# Fitting a minibinder to a serine hydrolase

Our target is a serine hydrolase family protein from the Parcubacteria group: MNKSKNISIIILHGWGGSSKTDWIPWLKKELEKDGFEVFAPDLPRTLAPRYKEWMSAIEETLKLVSSENKIYFVGHSLGGAAILHFLGNLSRSDLSAKKIGPLISGALLIASPIKLLDVVKLNDFSRREFRWDEIQKYCPNFSLLYSKDDPLVSPKKHAVPIKKYLSQSRVQLQIVNGYEHFIMKKCPVILKSAKELLNNVLMFGK

We start from this 82-residue helical minibinder: MERRPGESDKEFEIRKVKDFKISSLDELQAKIDASAASGKDEEYGRRLVLAFMFVFQQLSDALDEGEVPESVGEVSEVVASL

Predicted starting complex, target first:
């Protein structure tokens, strides 16, 4: 850990994924080389995700974070939607009572859907609206990384609305091409986006 | 499954979905449920999830552009309209 930064990063996989899928183990290793504390939990029942179980797993992961560390989220696909829901309900958790809310410094959302959830019958995430006003209250910085050629999650339908709804946060939207749904084993653009998010907050403060 | 020469990303995803030989989103969801219950082949289950997301995105695109009638909901019909 670079002691001057005191930063923890939590990486959340998507529907059908795990801590071992795609670029996640590679990104964790790269960030750890830079001295960051990094967590990549295995979220339960990845093929039939349940809202309360995923929210609870995120809360349990946060209990492991070093005291006073600033916290950043990185979410892939449904994992990013889970971050948004978690932030939108943070006021109702024991973590808010422990003042962890001011420590949520930023989130990188990668290929994260907001409409796909409305039609997935077994994913009770789809029954829940995003609480955009609350989300902005607990997280001031967002990076959105989407690929134009993503056959599963289009930037027009998902990233553009997220940026619009998070109008009170600092939101950087990056639309790339050729990365599809970001399922490759190594993805330097993700590492660059994560580091830019971390550096922009440090450079501009809170 | 391997991408054919000249096949676009979208064409490849359509072909992968058709390879499951599934005629509806309900059938695709039922296969995901069965895979989750068995717990025996997580990679197969993940492929089903990716296929589900693809079909949903195609339906969403078609509805926003007014190209798909409200009564069209079958996977093969949506995929064929592309």
């Amino acid at each position: 850990m670079n002691k001057s930064k005191n930063i923890s990063i939590i990486i959340l996989h998507g529907w059908g994924g795990s801590s071992k899928t795609d670029w996640i183990p590679w990104l964790k290793k790269e960030l750890e080389k830079d001295g960051f504390e990094v967590f990549a939990p295995d979220l339960p029942r990845t093929l039939a995700p349940r809202y309360k179980e995923w929210m609870s797993a995120i809360e349990e992961t946060l209990k492991l974070v070093s005291s006073e560390n600033k916290i950043y989220f990185v979410g892939h696909s449904l994992g990013g939607a889970a971050i948004l829901h978690f932030l939108g309900n943070l006021s109702r958790s024991d973590l808010s009572a422990k003042k962890i809310g001011p420590l949520i410094s930023g989130a990188l959302l990668i290929a994260s859907p907001i409409k796909l959830l409305d039609v997935v019958k077994l994913n009770d995430f789809s029954r829940r609206e995003f609480r955009w006003d609350e989300i902005q209250k607990y997280c001031p910085n967002f990076s959105l990384l989407y690929s134009k050629d993503d056959p599963l999650v289009s930037p027009k339908k998902h990233a553009v609305p997220i940026k619009k709804y998070l109008s009170q946060s600092r939101v950087q939207l990056q639309i790339v091409n050729g990365y599809e749904h970001f399922i490759m084993k190594k993805c330097p653009v993700i590492l660059k986006s994560a580091k830019e998010l971390l550096n922009n907050v440090l450079m501009f403060g809170k | 499954m391997e991408r054919r020469p000249g096949e676009s990303d979208k064409e490849f995803e359509i072909r992968k979905v058709k390879d499951f030989k599934i005629s509806s989103l309900d059938e695709l969801q039922a296969k995901i449920d069965a895979s989750a219950a068995s717990g025996k082949d997580e990679e197969y289950g993940r492929r089903l999830v990716l296929a589900f997301m693809f079909v949903f995105q195609q339906l969403s695109d078609a509805l926003d552009e007014g190209e798909v009638p409200e009564s069209v909901g079958e996977v093969s019909e949506v995929v064929a309209s592309l």

The site is mostly loops. On the target, W15 and L47 lie at one side, with acidic D22 nearby. A largely hydrophobic stretch runs from L116 to L122, and another loop presents P151 and L152, followed by K157 on a helix. The binder meets this surface with its first two helices.

All the structures and binding effects you'll meet here are computed predictions, with no measurement behind them. A script picks the swaps, always in the binder, and we compare each mutant with the best design so far, which I'll call the reference.

## Around the target's W15 and L116–L122 stretch

Let's begin with Q29D+V49E. Put simply, this pair is predicted to make the binder stick far less tightly. In the reference, Q29 on helix 1 grazes the target's V120, K121 and L122, while V49 on helix 2 rests against the target's W15. The mutant cannot be placed reliably, so we have no new contacts to read. Burying a carboxylate against tryptophan is plausibly costly, but we can't separate the swaps.

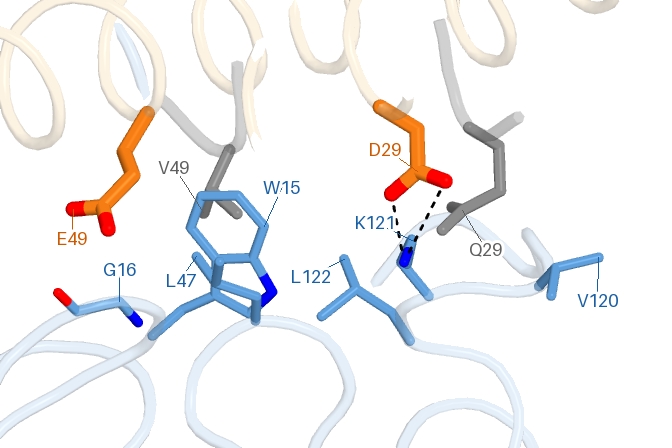
Q29D+V49E near the target's W15, V120, K121 and L122, with old side chains in gray, new ones in orange and target residues in blue. Only one of the repeated predictions is pictured each time, with dashes for its possible hydrogen bonds; a bond that most other predictions lack is treated as absent in the text.

Next we evaluate F56N, which helps predicted binding. The phenylalanine on helix 2 leaned on the target's L116. Asparagine instead sits against the target's L117 and hydrogen-bonds to its backbone, and the binder's L59 now reaches that leucine too. Even a greasy loop has polar backbone groups, and a small amide seems to suit them. This becomes our reference.

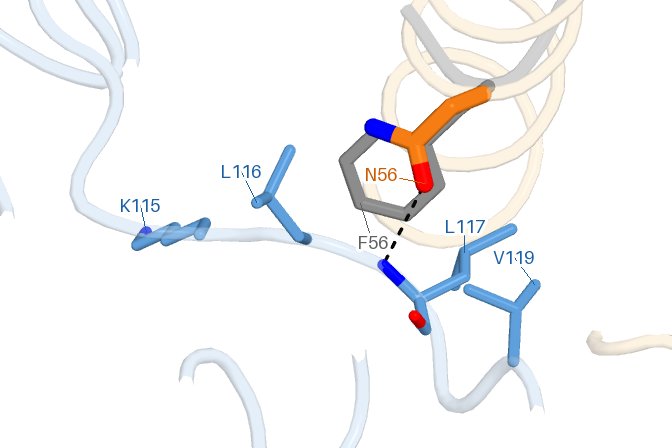
F56N beside the target's L116, L117 and V119.

Swap in Q29N+A36I+R46Y, and we end up with a much weaker binder in the prediction. Q29 brushed the target's V119 to K121, A36 lay against its L47, and R46 on helix 2 covered its G16 while forming a salt bridge with its D22. No trustworthy complex emerges. Tyrosine cannot replace that charge pair, which is one possible cause among the three changes.

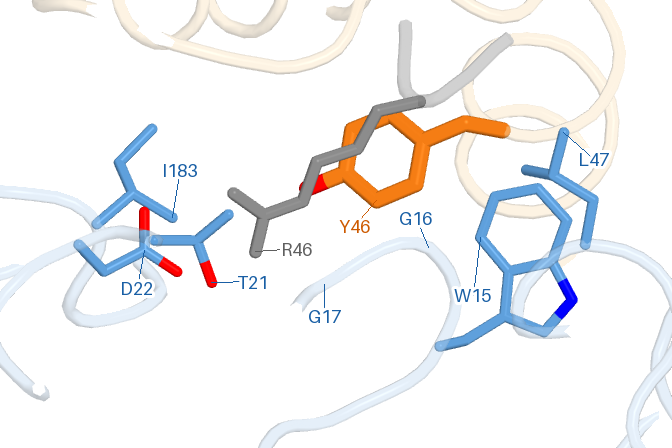
R46Y near the target's W15, G16, D22 and I183.

The binder with I22V+G73L is predicted to outbind the reference. Neither old residue held a lasting contact. Now V22 on helix 1 just reaches the target's V119, while L73 on helix 3 stays clear. Elsewhere, the binder's Q58 gains a hydrogen bond to the target's P151 backbone. The binder's D9 leaves the like charges of the target's D149 and E180, though its R3 also loses a salt bridge to E180. The benefit may therefore come from a shift in fit. We keep both swaps.

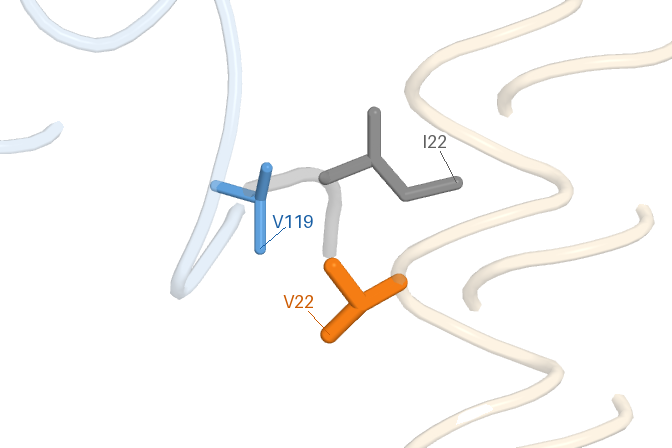
I22V near the target's V119, with the old binder overlaid on the new pose.

## Along the target's P151–L152 loop

After I14Q+D26K+Q57R, the binder is predicted to bind more tightly. On helix 1, position 14 stays off the target, and position 26 skims the target's V120 both before and after. The visible change is on helix 2. Q57 lay against the target's P151 and L152 and hydrogen-bonded to the S154 backbone. Arginine lies along L152 and S154 and bonds to the D150 backbone. Its long stem and hydrogen-bond donors plausibly suit this loop, although the credit belongs to the trio, and all three go forward.

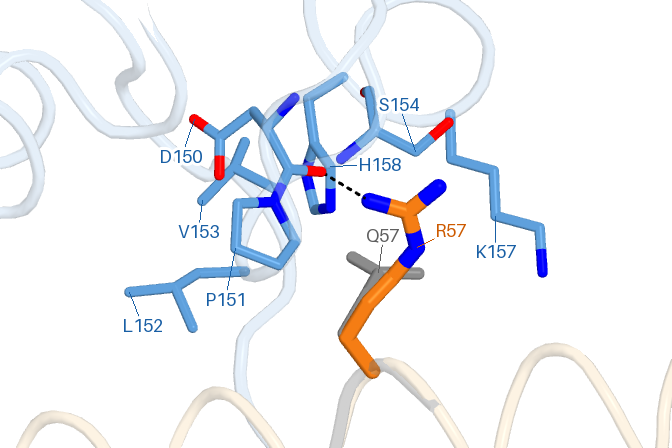
Q57R beside the target's D150, P151, L152 and S154.

E42L+F54Y, quite simply, leaves the modelled grip about as it was. Both sit on helix 2. Leucine 42 finds the target's L47, where glutamate had no regular partner, and tyrosine 54 covers the target's P151 and L152 just as phenylalanine did. The extra contact brings no evident gain, so the reference stands.

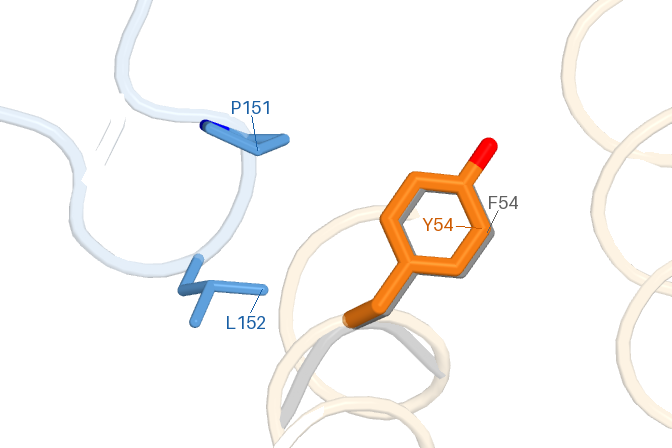
F54Y against the target's P151 and L152.

When we evaluate R46Q+N56I+R57Q, it badly hurts predicted binding. These swaps remove the side chains behind the salt bridge to the target's D22 and the hydrogen bonds to its backbone at D150 and, in the current reference, L116. The mutant has no dependable docking position. Losing those polar anchors together is a reasonable explanation, but we can't apportion the damage.

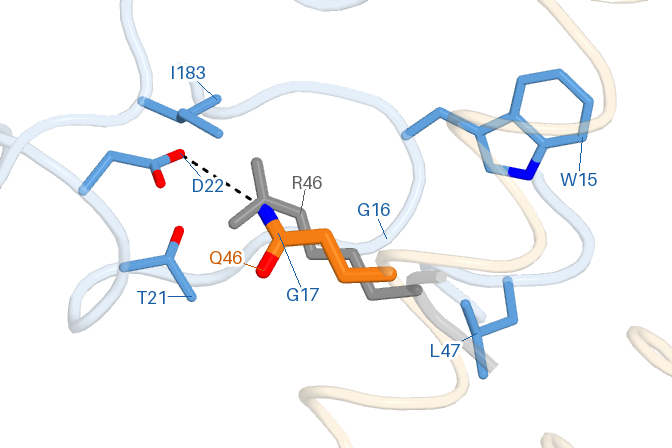
R46Q near the target's G16, T21 and D22.

## Between the target's W15 and L122

Bring in K21F+F52Y, and the binder comes out stronger in the prediction. On helix 1, K21 grazed the target's D118 and V119, whereas phenylalanine makes no lasting contact. On helix 2, F52 met the target's W15, L117 and V120; tyrosine keeps W15 and trades the others for L122. The binder's Q29 settles against the target's V120, and its N56 adds contact with L116 and bonds to the L117 backbone again, while its Q58 loses the bond to P151. Perhaps the whole stretch seats better. We adopt the pair without knowing which swap matters more.

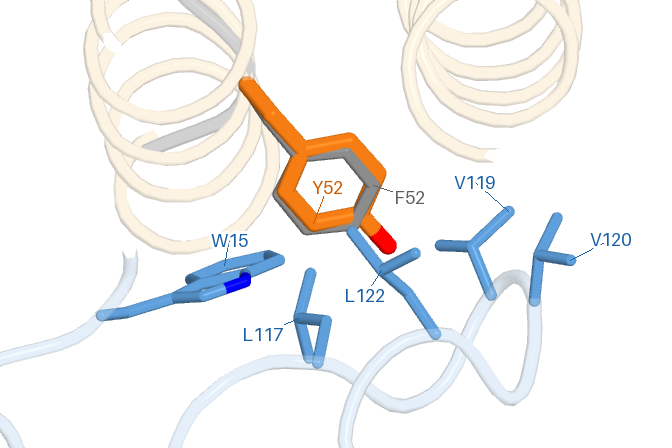
F52Y among the target's W15, L117, V120 and L122.

The mutant with K26D+R46F+Y52L is expected to underperform the reference. Aspartate 26 loses the contact that lysine now makes with the target's V120. Phenylalanine 46 keeps the target's G16 and adds I183, but gives up the D22 salt bridge. Leucine 52 keeps the target's W15 and meets V120 in place of L122. Nearby, the binder's Q29 lets go of V120, and its N56 moves from L117 toward V120. The new hydrophobic contacts apparently don't repay these losses, and we pass on it.

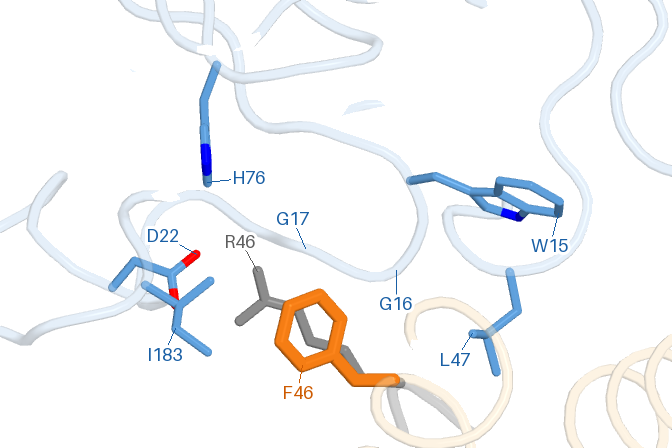
R46F near the target's G16, D22 and I183.

After F54Y alone, the binder is expected to bind about as before. Either ring lies across the target's P151 and L152, so the hydroxyl seems to add little. F54 stays.

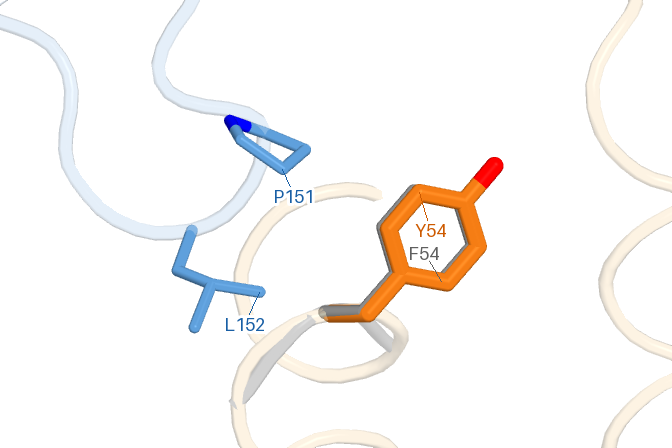
F54Y alongside the target's P151 and L152.

## The side of the site near the target's L47

With S35V+V72T, in short, the binder is predicted to hold on about as well as the reference. Valine 35 on helix 1 turns serine's glancing touch of the target's L47 into real packing, while position 72 on helix 3 stays away from the target. Again, covering more of L47 shows no payoff, and we keep neither swap.

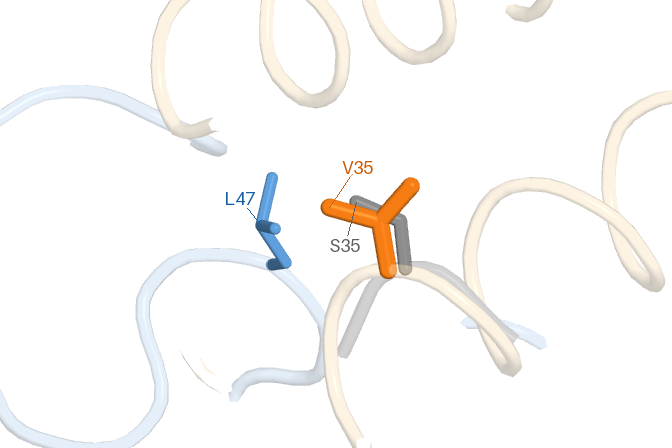
S35V next to the target's L47.

We evaluate Q29F+G45M+R46S, and computed binding suffers heavily. By now Q29 nestles against the target's V120 and L122 and hydrogen-bonds to the L122 backbone, which a phenylalanine side chain cannot do. G45 on helix 2 sits just within reach of the target's L47, so methionine might crowd it, and serine 46 cannot form the salt bridge to the target's D22. With no credible complex to inspect, all three remain suspects.

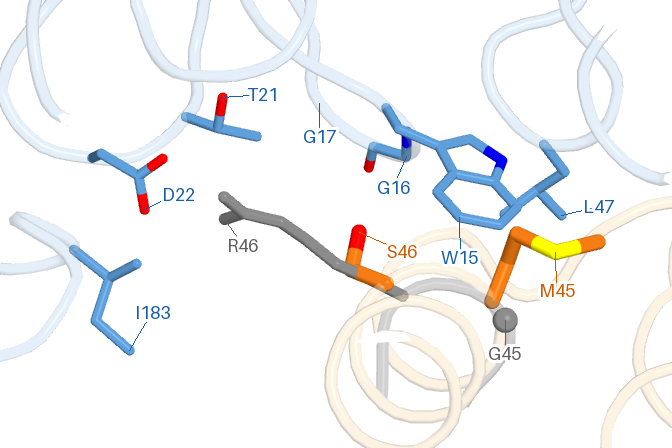
G45M+R46S near the target's G16, D22 and L47, with the mutant overlaid on the earlier design's pose.

Swap in Y44R+S81H, and the predicted result is a weaker binder. Position 44 on helix 2 and position 81 on helix 3 have no regular target contact before or after, so the contacts don't explain this one. We set it aside.

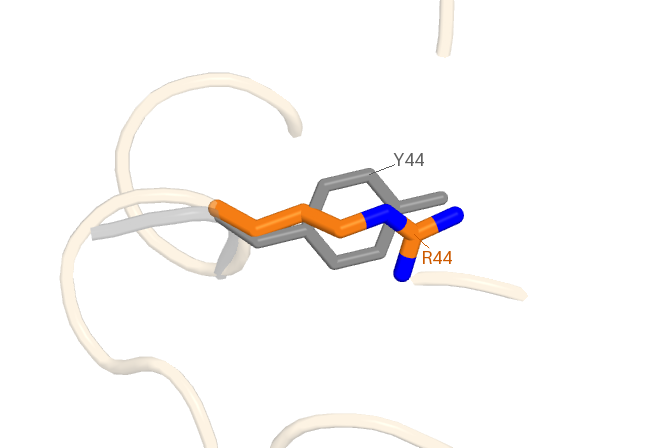
Y44R, with no target residue close enough to draw.

The binder carrying I32W falls short of the reference in predicted binding. Isoleucine on helix 1 fitted against the target's W15. Tryptophan leaves W15 for the target's L47, A48 and L122. Meanwhile the binder's A36 loses L47, and its N56 loses L116. The large ring probably disturbs the surrounding fit, so I32 stays.

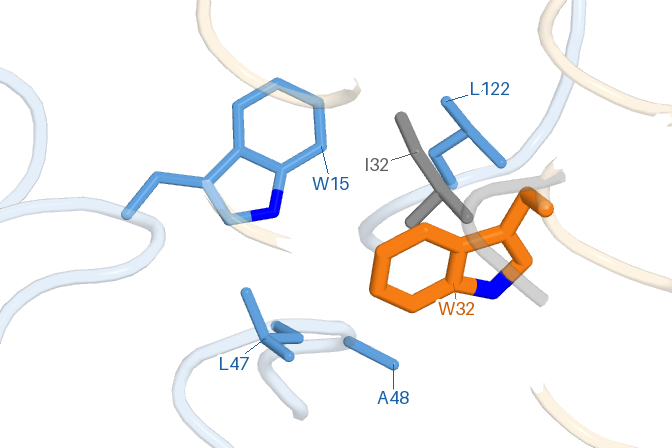
I32W among the target's W15, L47, A48 and L122.

After E42L on its own, the binder is predicted to bind much as it did. Leucine again reaches the target's L47, which glutamate did not hold, and again there is no clear benefit. The reference is unchanged.

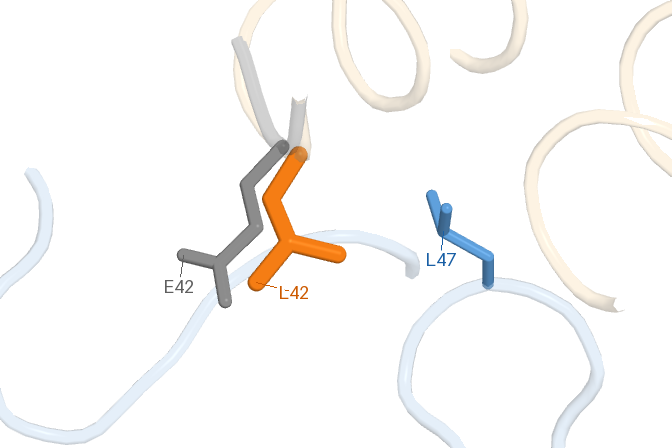
E42L next to the target's L47.

## The whole interface

Our best design carries I14Q+K21F+I22V+D26K+F52Y+F56N+Q57R+G73L. Its modelled interface is confident, and it is predicted to bind far better than the starting design.

Here is its sequence: MERRPGESDKEFEQRKVKDFFVSSLKELQAKIDASAASGKDEEYGRRLVLAYMFVNRQLSDALDEGEVPESVLEVSEVVASL

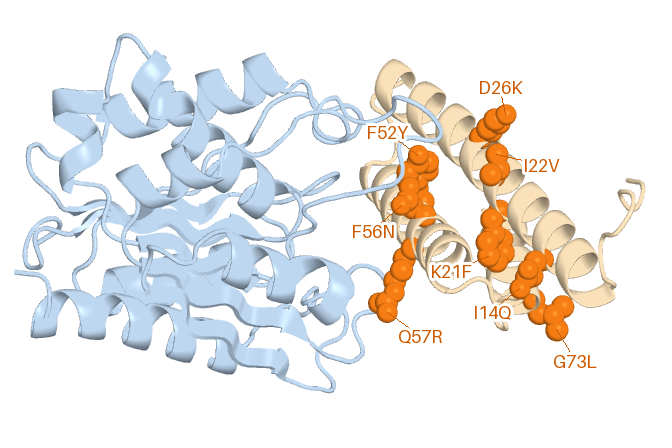
The final complex, with the target in pale blue, the binder in pale orange and side chains that differ from the start as orange spheres.

So what does this target want? The predictions favor a hydrophobic core, with the binder's I32, V49, Y52 and M53 around the target's W15, and its M53 and an aromatic ring at 54 on the P151–L152 loop. The binder's V22, L25 and K26 cover the target's V119 and V120, while its L59 and S60 cover L117.

Around that core, they favor polar side chains that reach the target's backbone: Q29 to L122, N56 to L117 and R57 to D150. Of these, only asparagine 56 is tested alone. The favored design also pairs charges, the binder's R46 with the target's D22, and its D61 and D64 with the target's K157.

The predictions argue against tryptophan at binder position 32. They also caution against a charge at 49 and against replacing Q29 or R46: every such mutant fares worse, though always with other swaps alongside. Extra hydrophobic contact with the target's L47 from position 35 or 42 brings no predicted gain.